User: The target is large ribosomal subunit protein mL43 from leotiomyceta.

Target sequence: MPLEALRSVARAQNGVGAFILQCKRLDFHYCDWAGSSKGMNTFLTSTLPAFARKNPGIEISVSPRPGRHPIIRGSYINGKQRAICVRNMQPSEILEKTELLKGASV

Starting antibody Fv, numbered sequentially along each chain: VH: EVQLVQSGAEVKKPGSSVKVSCKASGGTFSDSYISWVRQAPGQGLEWMGVINLLLDRTNYAQKFQGRVTITADESTSTAYMELSSLRSEDTAVYYCARELDPYEKEQRYYWGQGTLVTVSS VL: NFMLTQPHSVSESPGKTVTISCTRSSGSIDDSYVQWYQQRPGSAPTTVIYEDDKRASGVPDRFSGSIDSSSNSASLTISGLKTEDEADYYCQSDGDGRQPYVFGGGTKLTVL

Predicted structure:
């Protein structure tokens, strides 16, 4: 019955909304020479590739921001953005922030 | 314990080159950023360039672009700075400085003892 | 890129407090960390403050660093001034690819 299918969708609204990832893009900004970016620079080489392979639905960009603290910026399907400064964080902490931004709803 | 030991003083003629070494001990060398900074007599600190060993990248101050080369040998934990086409105004004490990776202890910057390079006819 | 401007010299009596300023000419002082180095005559520089306000190992707690975003500046403050504090002091911050490390011009501290 088509009505049962529609109620299934409505009944799973939180599930459907949760299954549709809000985060469409993550931008990673770093500096080659800033000490605050050492952990980010390690994360970019050691950890980000595996994260990217696990999350093919997210566009990932890595670009320098010379002379500035490292940040991760999430862009979401509603057009909003969130950023987290990851200055002086270890790669494991940066992964935690990356996962937080991936799972965020704005 | 982190230490930076530089090569000894040098006297050079104008137009020649000098290569200063900086041997690091302690910490993980391959995760280091190694900068070279000079100080002319009675003057302030002047940054020359940096090698980022993690990313295998170098950056040079525009003033020294084309005359300075910074390299490293990971097997000996030694960084090098070579300055070519020397002039009398290149007379200075040359320092290496090491920034440890973010997992190291609280003091993140270490300086070598300095290498006096004198350029005279 | 930007400059870091320090006073050329400061002086103060033993036991007093001195503050050395470091003003960034363009962009924000908050864009990257500020370090402070001490250099005694004939010696290599040593780090006294890193990451804006953290003391390097072995540095007395009378040394402190701070950032003032509204004046776009950093400060090194030395309280309980001692004659052994007489030195040159340099601030440093990270810059763009033309000059990744920017040093202030240095401040000569005299303890009278």
């Amino acid at each position: 019955m088509p009505l049962e299918a529609l109620r299934s969708v409505a009944r799973a609204q939180n599930g459907v909304g949760a299954f549709i990832l809000q985060c469409k893009r993550l931008d990673f900004h770093y500096c080659d020479w800033a000490g605050s970016s050492k952990g980010m620079n390690t994360f970019l080489t050691s950890t980000l590739p595996a994260f990217a392979r696990k999350n093919p639905g997210i566009e990932i960009s890595v670009s320098p921001r010379p002379g500035r603290h490292p940040i991760i910026r999430g862009s979401y399907i509603n057009g909003k953005q969130r950023a987290i400064c990851v200055r002086n964080m270890q790669p494991s902490e940066i992964l935690e922030k990356t996962e937080l931004l991936k799972g965020a709803s704005v | 314990e982190v230490q930076l030991v530089q090569s000894g003083a040098e006297v050079k003629k104008p137009g020649s080159s000098v290569k200063v070494s900086c041997k690091a001990s302690g910490g993980t060398f391959s995760d280091s950023y190694i900068s070279w900074v000079r100080q002319a007599p009675g003057q302030g600190l002047e940054w020359m360039g940096v090698i980022n060993l993690l990313l295998d990248r170098t950056n040079y101050a525009q003033k020294f672009q084309g005359r300075v080369t910074i390299t490293a040998d990971e097997s000996t934990s030694t960084a090098y700075m070579e300055l070519s086409s020397l002039r009398s105004e290149d007379t200075a004490v040359y320092y290496c400085a090491r920034e440890l990776d973010p997992y190291e202890k609280e003091q993140r910057y270490y300086w070598g003892q300095g290498t006096l390079v004198t350029v005279s006819s | 890129n930007f400059m870091l401007t320090q006073p050329h010299s400061v002086s103060e009596s033993p036991g007093k407090t001195v503050t050395i300023s470091c003003t960034r000419s363009s962009g924000s002082i908050d864009d990257s960390y500020v370090q402070w180095y001490q250099q005694r005559p004939g010696s290599a520089p040593t780090t006294v403050i890193y990451e804006d306000d953290k003391r390097a190992s072995g540095v007395p707690d009378r040394f402190s660093g701070s950032i003032d975003s509204s004046s776009n500046s950093a400060s090194l403050t030395i309280s309980g001034l001692k004659t052994e504090d007489e030195a040159d002091y340099y601030c440093q911050s990270d810059g763009d690819g033309r000059q990744p490390y920017v040093f202030g011009g240095g401040t000569k501290l005299t303890v009278l």

Model: All structures and binding changes here are computational predictions, not measurements.

User: The first candidate has aspartate in place of heavy-chain Asn52, which hydrogen-bonds to the backbone of target Asp32, and asparagine in place of light-chain Asp30, which grazes target His69. Does it outperform the starting design?

Model: No, it is predicted to underperform, so the start remains the running best. Its pose is too uncertain to read contacts from, but a negative charge beside target Asp32 may be repelled.

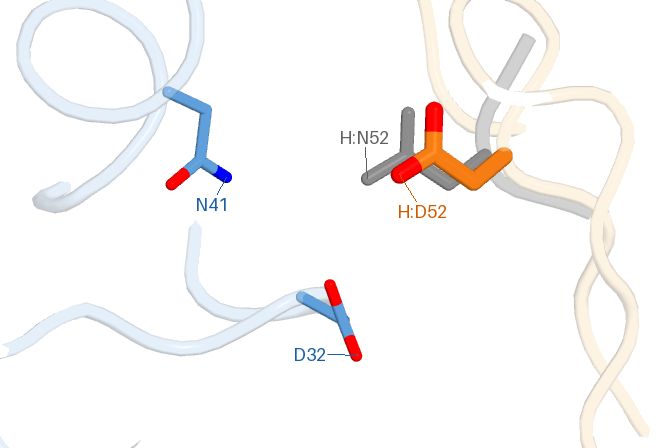
Aspartate (orange) in place of heavy-chain Asn52 (gray), laid onto the earlier pose, with target Asp32 and Asn41 (blue). Only one of the repeated predictions is pictured each time, with dashes for its possible hydrogen bonds; the discussion ignores those that don't recur across predictions.

User: Heavy-chain Arg57 forms a salt bridge with target Asp32, and heavy-chain Asn59 rests against target Trp33. Does tyrosine in place of each leave binding unchanged?

Model: No, predicted binding goes down. No reliable pose emerges, though tyrosine cannot form a salt bridge, and two new rings might crowd the site.

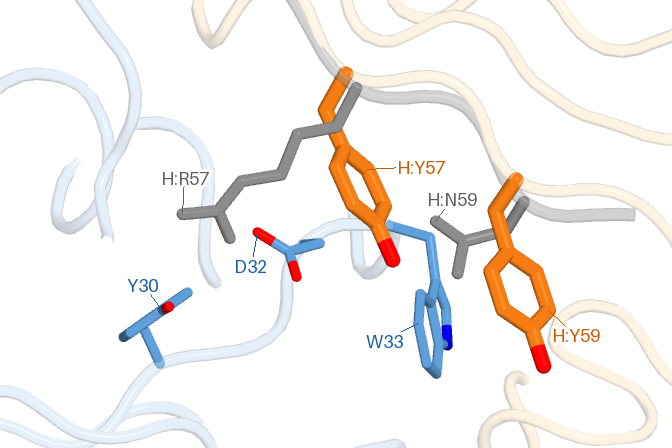
Tyrosines in place of heavy-chain Arg57 and Asn59, with target Tyr30, Asp32 and Trp33.

User: Take valine in place of heavy-chain Leu55, which touches target Asp32 and Asn41, and alanine in place of heavy-chain Pro102, which touches target Lys38. Is this a weaker or stronger partner?

Model: Weaker, the prediction suggests, with no dependable pose. Valine may fall short of leucine's contacts, or losing proline may make CDR-H3 more flexible.

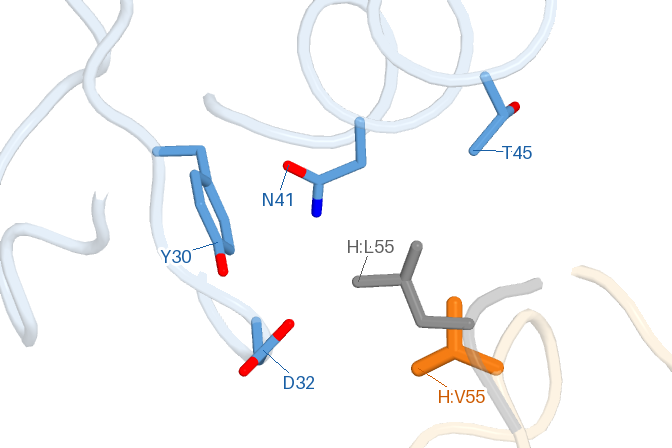
Valine in place of heavy-chain Leu55, with target Asp32 and Asn41.

User: Heavy-chain Tyr33 in CDR-H1 lies against target Trp33 and Lys38. In what direction, if any, would isoleucine in its place move binding?

Model: Upward, in the model, making this the running best. Isoleucine keeps the contact with target Trp33, and a compact hydrophobic side chain probably fits beside that ring more easily than tyrosine does.

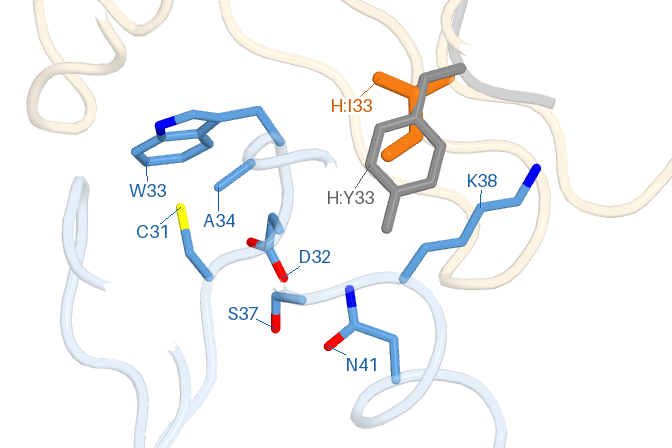
Isoleucine in place of heavy-chain Tyr33, with target Trp33 and Lys38.

User: Next is threonine in place of heavy-chain Leu55, beside target Asp32 and Asn41, with isoleucine in place of light-chain Ser32, which brushes target Gly67 and His69. Does binding get worse or better?

Model: Much worse, by prediction. The pose is unresolved, but threonine offers less nonpolar surface than leucine, and isoleucine could crowd CDR-L1.

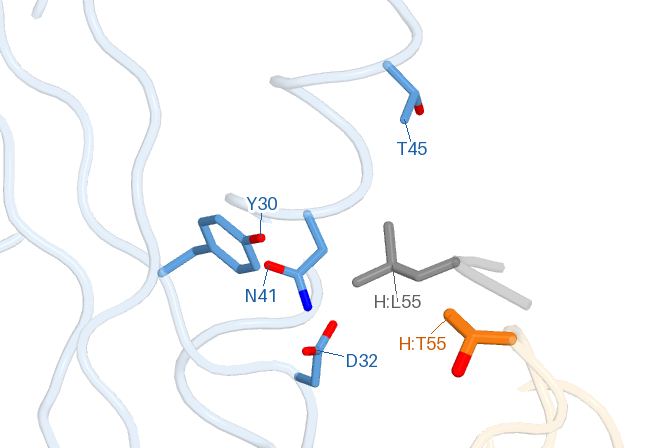
Threonine in place of heavy-chain Leu55, with target Asp32 and Asn41.

User: Say what happens to the interaction with tyrosine in place of that same heavy-chain Leu55 and arginine in place of heavy-chain Asp101, which just reaches target Lys38.

Model: The modelled interaction loosens sharply, leaving no trustworthy pose. Tyrosine may be too bulky, and arginine could repel target Lys38.

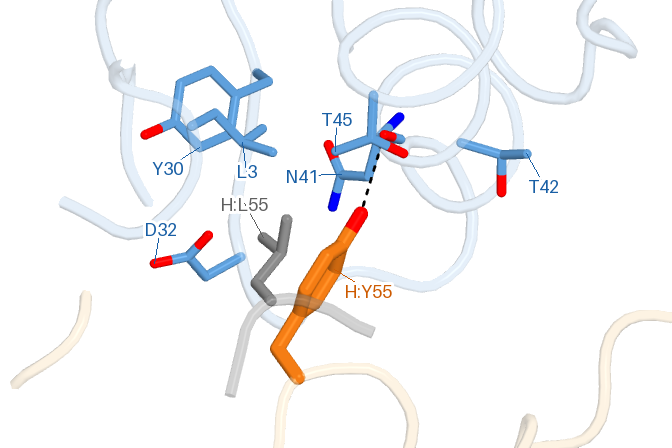
Tyrosine in place of heavy-chain Leu55, with target Tyr30, Asp32 and Asn41.

User: Does isoleucine in place of heavy-chain Leu55, with glutamate in place of light-chain Asp30 near target His69, outperform the running best?

Model: No, it is predicted to underperform badly, and its placement is uncertain. Both mutations preserve chemical character, so branching or length probably matters at one or both positions.

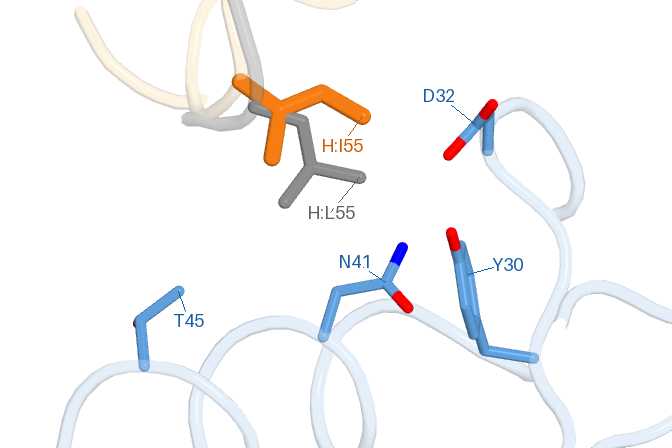
Isoleucine in place of heavy-chain Leu55, with target Asp32 and Asn41.

User: Consider lysine in place of heavy-chain Ile33, against target Trp33, and glutamate in place of light-chain Asp31, which has a salt bridge to target Arg68 and a backbone hydrogen bond to target His69. Is binding unchanged?

Model: No, computed binding drops steeply, without a clear pose. Glutamate keeps the negative charge, so burying lysine against target Trp33 seems the likelier cause, though the two effects cannot be separated.

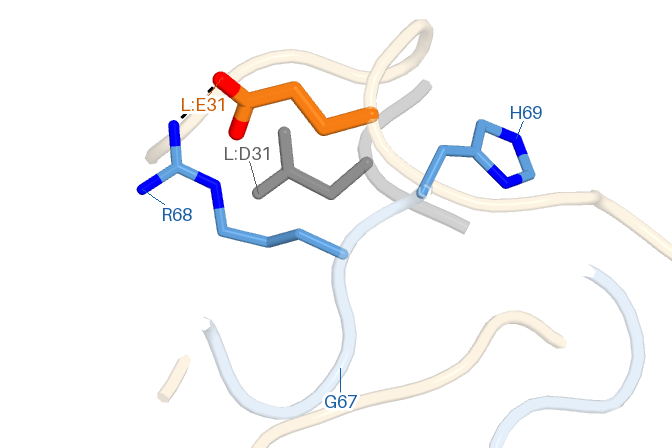
Glutamate in place of light-chain Asp31, with target Gly67, Arg68 and His69.

User: Light-chain Tyr33 touches target Ser36 and His69 and hydrogen-bonds to target Arg87 and Asn88, while light-chain Asp96 skims target Trp33 and Pro66. With isoleucine in place of the tyrosine and glycine in place of the aspartate, is the antibody a weaker or stronger partner?

Model: Far weaker, it appears from the model, which finds no convincing pose. Isoleucine's side chain cannot make those hydrogen bonds, and glycine may slacken CDR-L3.

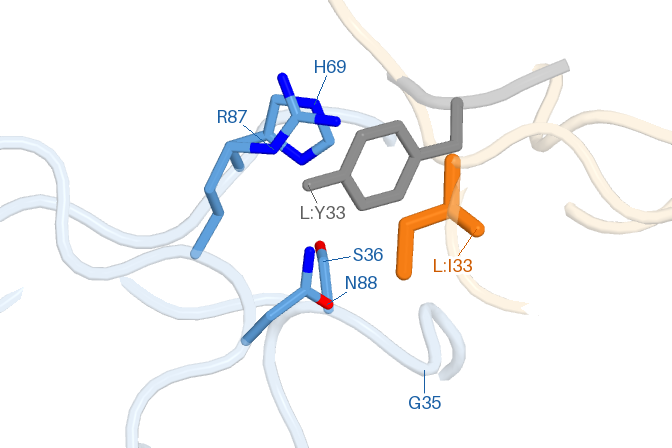
Isoleucine in place of light-chain Tyr33, with target Ser36, His69, Arg87 and Asn88.

User: Now take aspartate in place of heavy-chain Glu99, which hydrogen-bonds to the backbone of target Gly35, and glutamate in place of light-chain Gly97, which grazes target Trp33 and Pro66. Which way, if any, does binding move?

Model: Upward, by prediction, and both mutations join the running best. Heavy-chain Asp99 trades the old bond for one from its backbone to target Lys38, while light-chain Glu97 lies against target Trp33. Either the shorter acid or the extra cover for that ring could account for the gain.

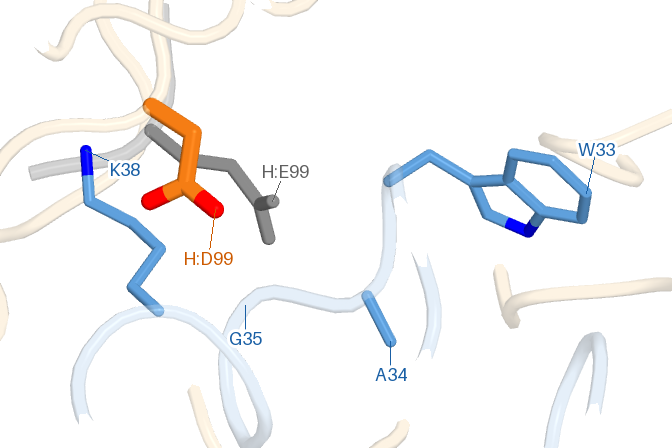
Aspartate in place of heavy-chain Glu99, with target Gly35 and Lys38.

User: Does binding get worse or better with arginine in place of heavy-chain Tyr109, which brushes target Gly35, and glutamine in place of light-chain Tyr33, now against target Ser36, His69 and Asn88?

Model: Much better, the model predicts, and both are carried forward. Light-chain Gln33 still touches target Ser36 and His69 and hydrogen-bonds to target Asn88, while heavy-chain Arg109 makes no lasting contact.

CDR-H3 contacts also shift. The heavy-chain Leu100 backbone and heavy-chain Gln107 now bond to target Lys38, replacing heavy-chain Asp99, and heavy-chain Pro102 reaches target Gly39. Heavy-chain Tyr103 and Arg108 lose target Met89 and Gly35, respectively. Glutamine plausibly suits its polar patch, but arginine may help indirectly through the loop.

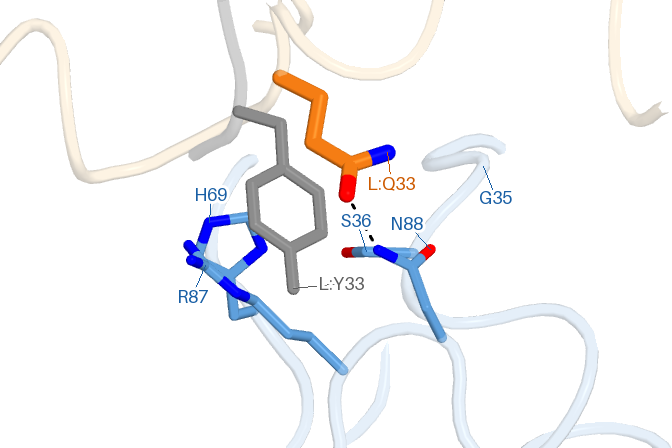
Glutamine in place of light-chain Tyr33, with target Ser36, His69 and Asn88.

User: Say what histidine in place of light-chain Asp31, the salt-bridge partner of target Arg68, does to the interaction.

Model: Nothing notable; the predicted interaction holds, and the running best keeps aspartate. Histidine loses the salt bridge but still lies against target Arg68 and keeps the backbone bond to target His69, suggesting that the charge is dispensable.

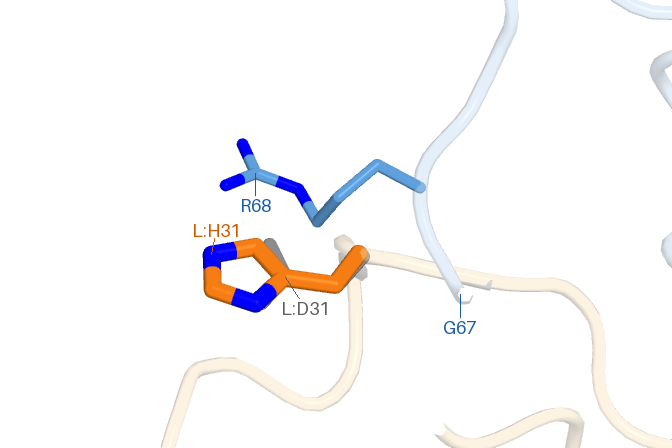
Histidine in place of light-chain Asp31, with target Gly67 and Arg68.

User: Another candidate has glycine in place of heavy-chain Leu54, which touches target Asn41 and Thr42, and phenylalanine in place of heavy-chain Tyr103, which touches target Gln90 and Pro91. Does it outperform the running best?

Model: No, it is predicted to fall far behind. Glycine holds no steady contact, and phenylalanine keeps target Pro91 but exchanges target Gln90 for Thr42. Losing leucine's packing is a likely cost, though the missing hydroxyl may contribute.

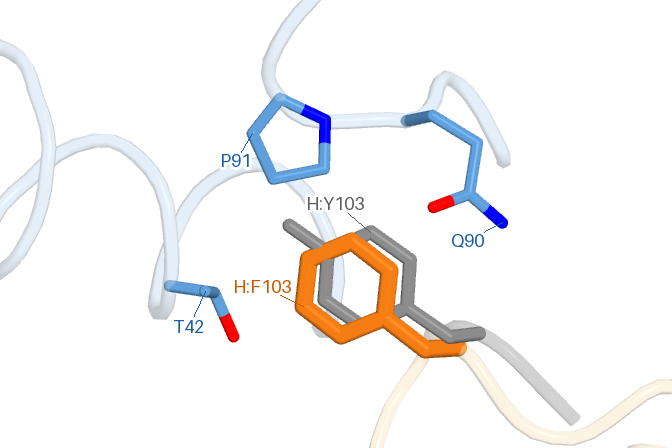
Phenylalanine in place of heavy-chain Tyr103, with target Thr42, Gln90 and Pro91.

User: Heavy-chain Arg57 now hydrogen-bonds to target Tyr30 as well as pairing with target Asp32. Does leucine in its place leave binding unchanged?

Model: No, computed binding goes down sharply. Leucine touches target Asp32 but makes neither polar interaction, and heavy-chain Asn59 loses target Trp33. This patch seems to need arginine's charged, hydrogen-bonding tip, consistent with the earlier tyrosine candidate.

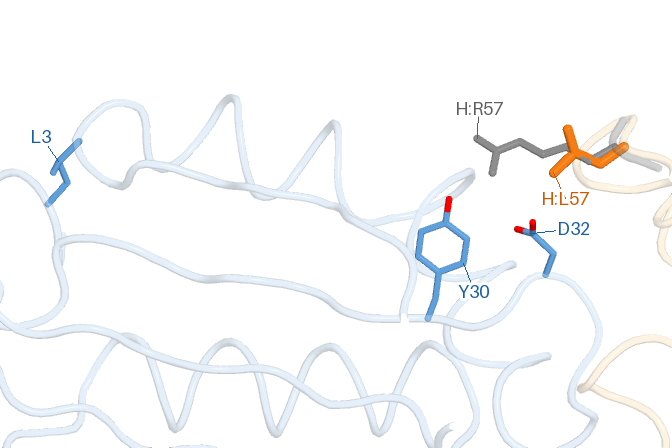
Leucine in place of heavy-chain Arg57, with target Tyr30 and Asp32.

User: Light-chain Pro100 sits against target Trp33. Does phenylalanine in its place make a weaker or stronger partner?

Model: Much weaker, in the prediction. Phenylalanine still meets target Trp33, and heavy-chain Pro102 gains target Thr42, but light-chain Gly95 loses its backbone bond to target Gly67. Proline probably holds CDR-L3 in shape.

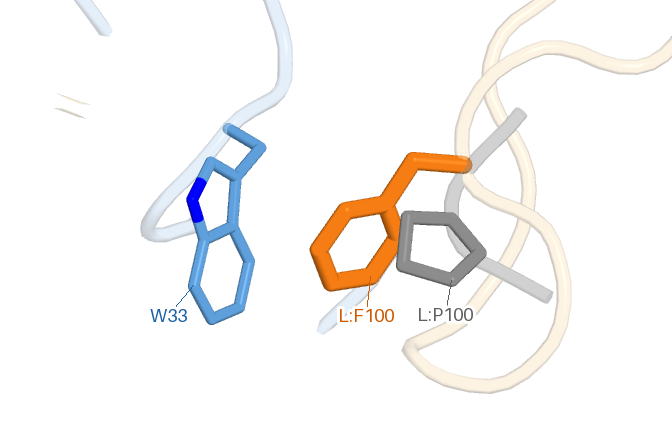
Phenylalanine in place of light-chain Pro100, with target Trp33.

User: In what direction, if any, would isoleucine in place of that same proline move binding?

Model: Far downward, as modelled. Isoleucine also touches target Trp33, but light-chain Gly95 loses its bonds to target Trp33 and Gly67, and heavy-chain Leu100 its bond to target Lys38. New contacts elsewhere with target Gly35 and Thr42 do not compensate. This again points to proline's backbone constraint, which hydrophobic bulk cannot supply.

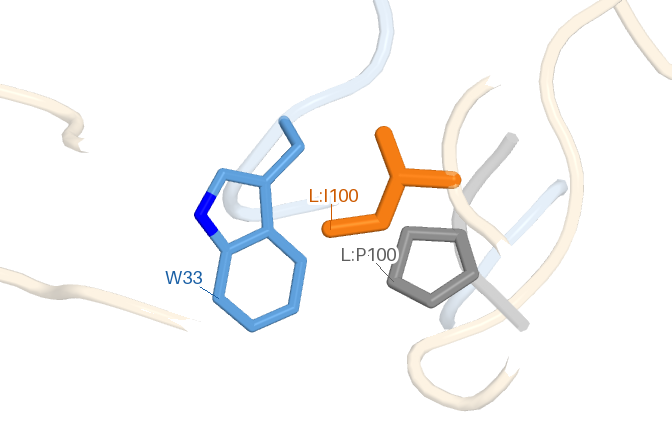
Isoleucine in place of light-chain Pro100, with target Trp33.

User: Light-chain Tyr101 rests on target Trp33 and hydrogen-bonds to its backbone. Does binding get worse or better with isoleucine in its place?

Model: Most likely neither, the model suggests, so tyrosine stays. Isoleucine has no persistent target contact, while heavy-chain Leu55 gains one with target Tyr30. The contacts do not clearly explain this tolerance.

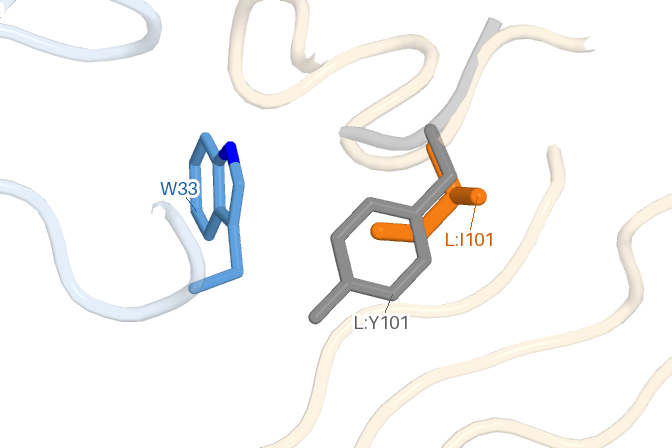
Isoleucine in place of light-chain Tyr101, with target Trp33.

User: Which design is best overall?

Model: The one with heavy-chain Ile33, Asp99 and Arg109 and light-chain Gln33 and Glu97, predicted to bind far better than the start.

Its sequence: VH: EVQLVQSGAEVKKPGSSVKVSCKASGGTFSDSIISWVRQAPGQGLEWMGVINLLLDRTNYAQKFQGRVTITADESTSTAYMELSSLRSEDTAVYYCARDLDPYEKEQRRYWGQGTLVTVSS VL: NFMLTQPHSVSESPGKTVTISCTRSSGSIDDSQVQWYQQRPGSAPTTVIYEDDKRASGVPDRFSGSIDSSSNSASLTISGLKTEDEADYYCQSDGDERQPYVFGGGTKLTVL

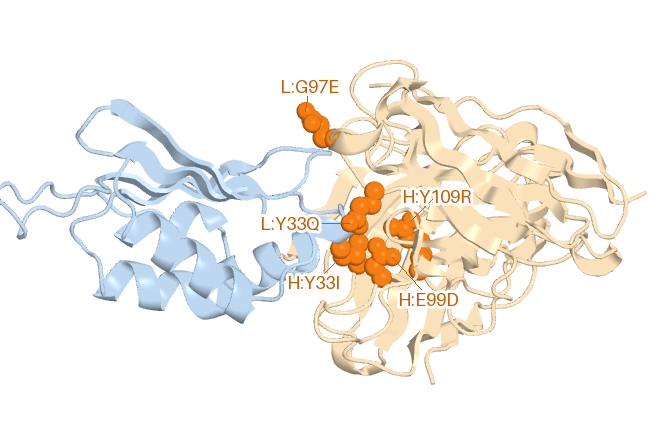
The final complex, with the target pale blue, the binder pale orange and side chains that differ from the start as orange spheres.

User: What does this target want from a binder?

Model: The predictions favor close packing around target Trp33, with a compact hydrophobic residue at heavy-chain 33 and proline at light-chain 100, and arginine at heavy-chain 57 for target Tyr30 and Asp32.

Less certainly, since these mutations come in pairs, they favor neutral asparagine at heavy-chain 52, leucines at heavy-chain 54 and 55 against the target helix around Asn41, and heavy-chain Asp99 together with light-chain Glu97. The largest predicted gain pairs polar light-chain Gln33, facing target Asn88, with heavy-chain Arg109, and brings new CDR-H3 hydrogen bonds to target Lys38.

Light-chain 31 and 101 each tolerate a replacement despite losing contacts. The predictions argue against removing the positive charge at heavy-chain 57 or the proline at light-chain 100, and probably against putting a charge at heavy-chain 33 or reshaping either CDR-H2 leucine.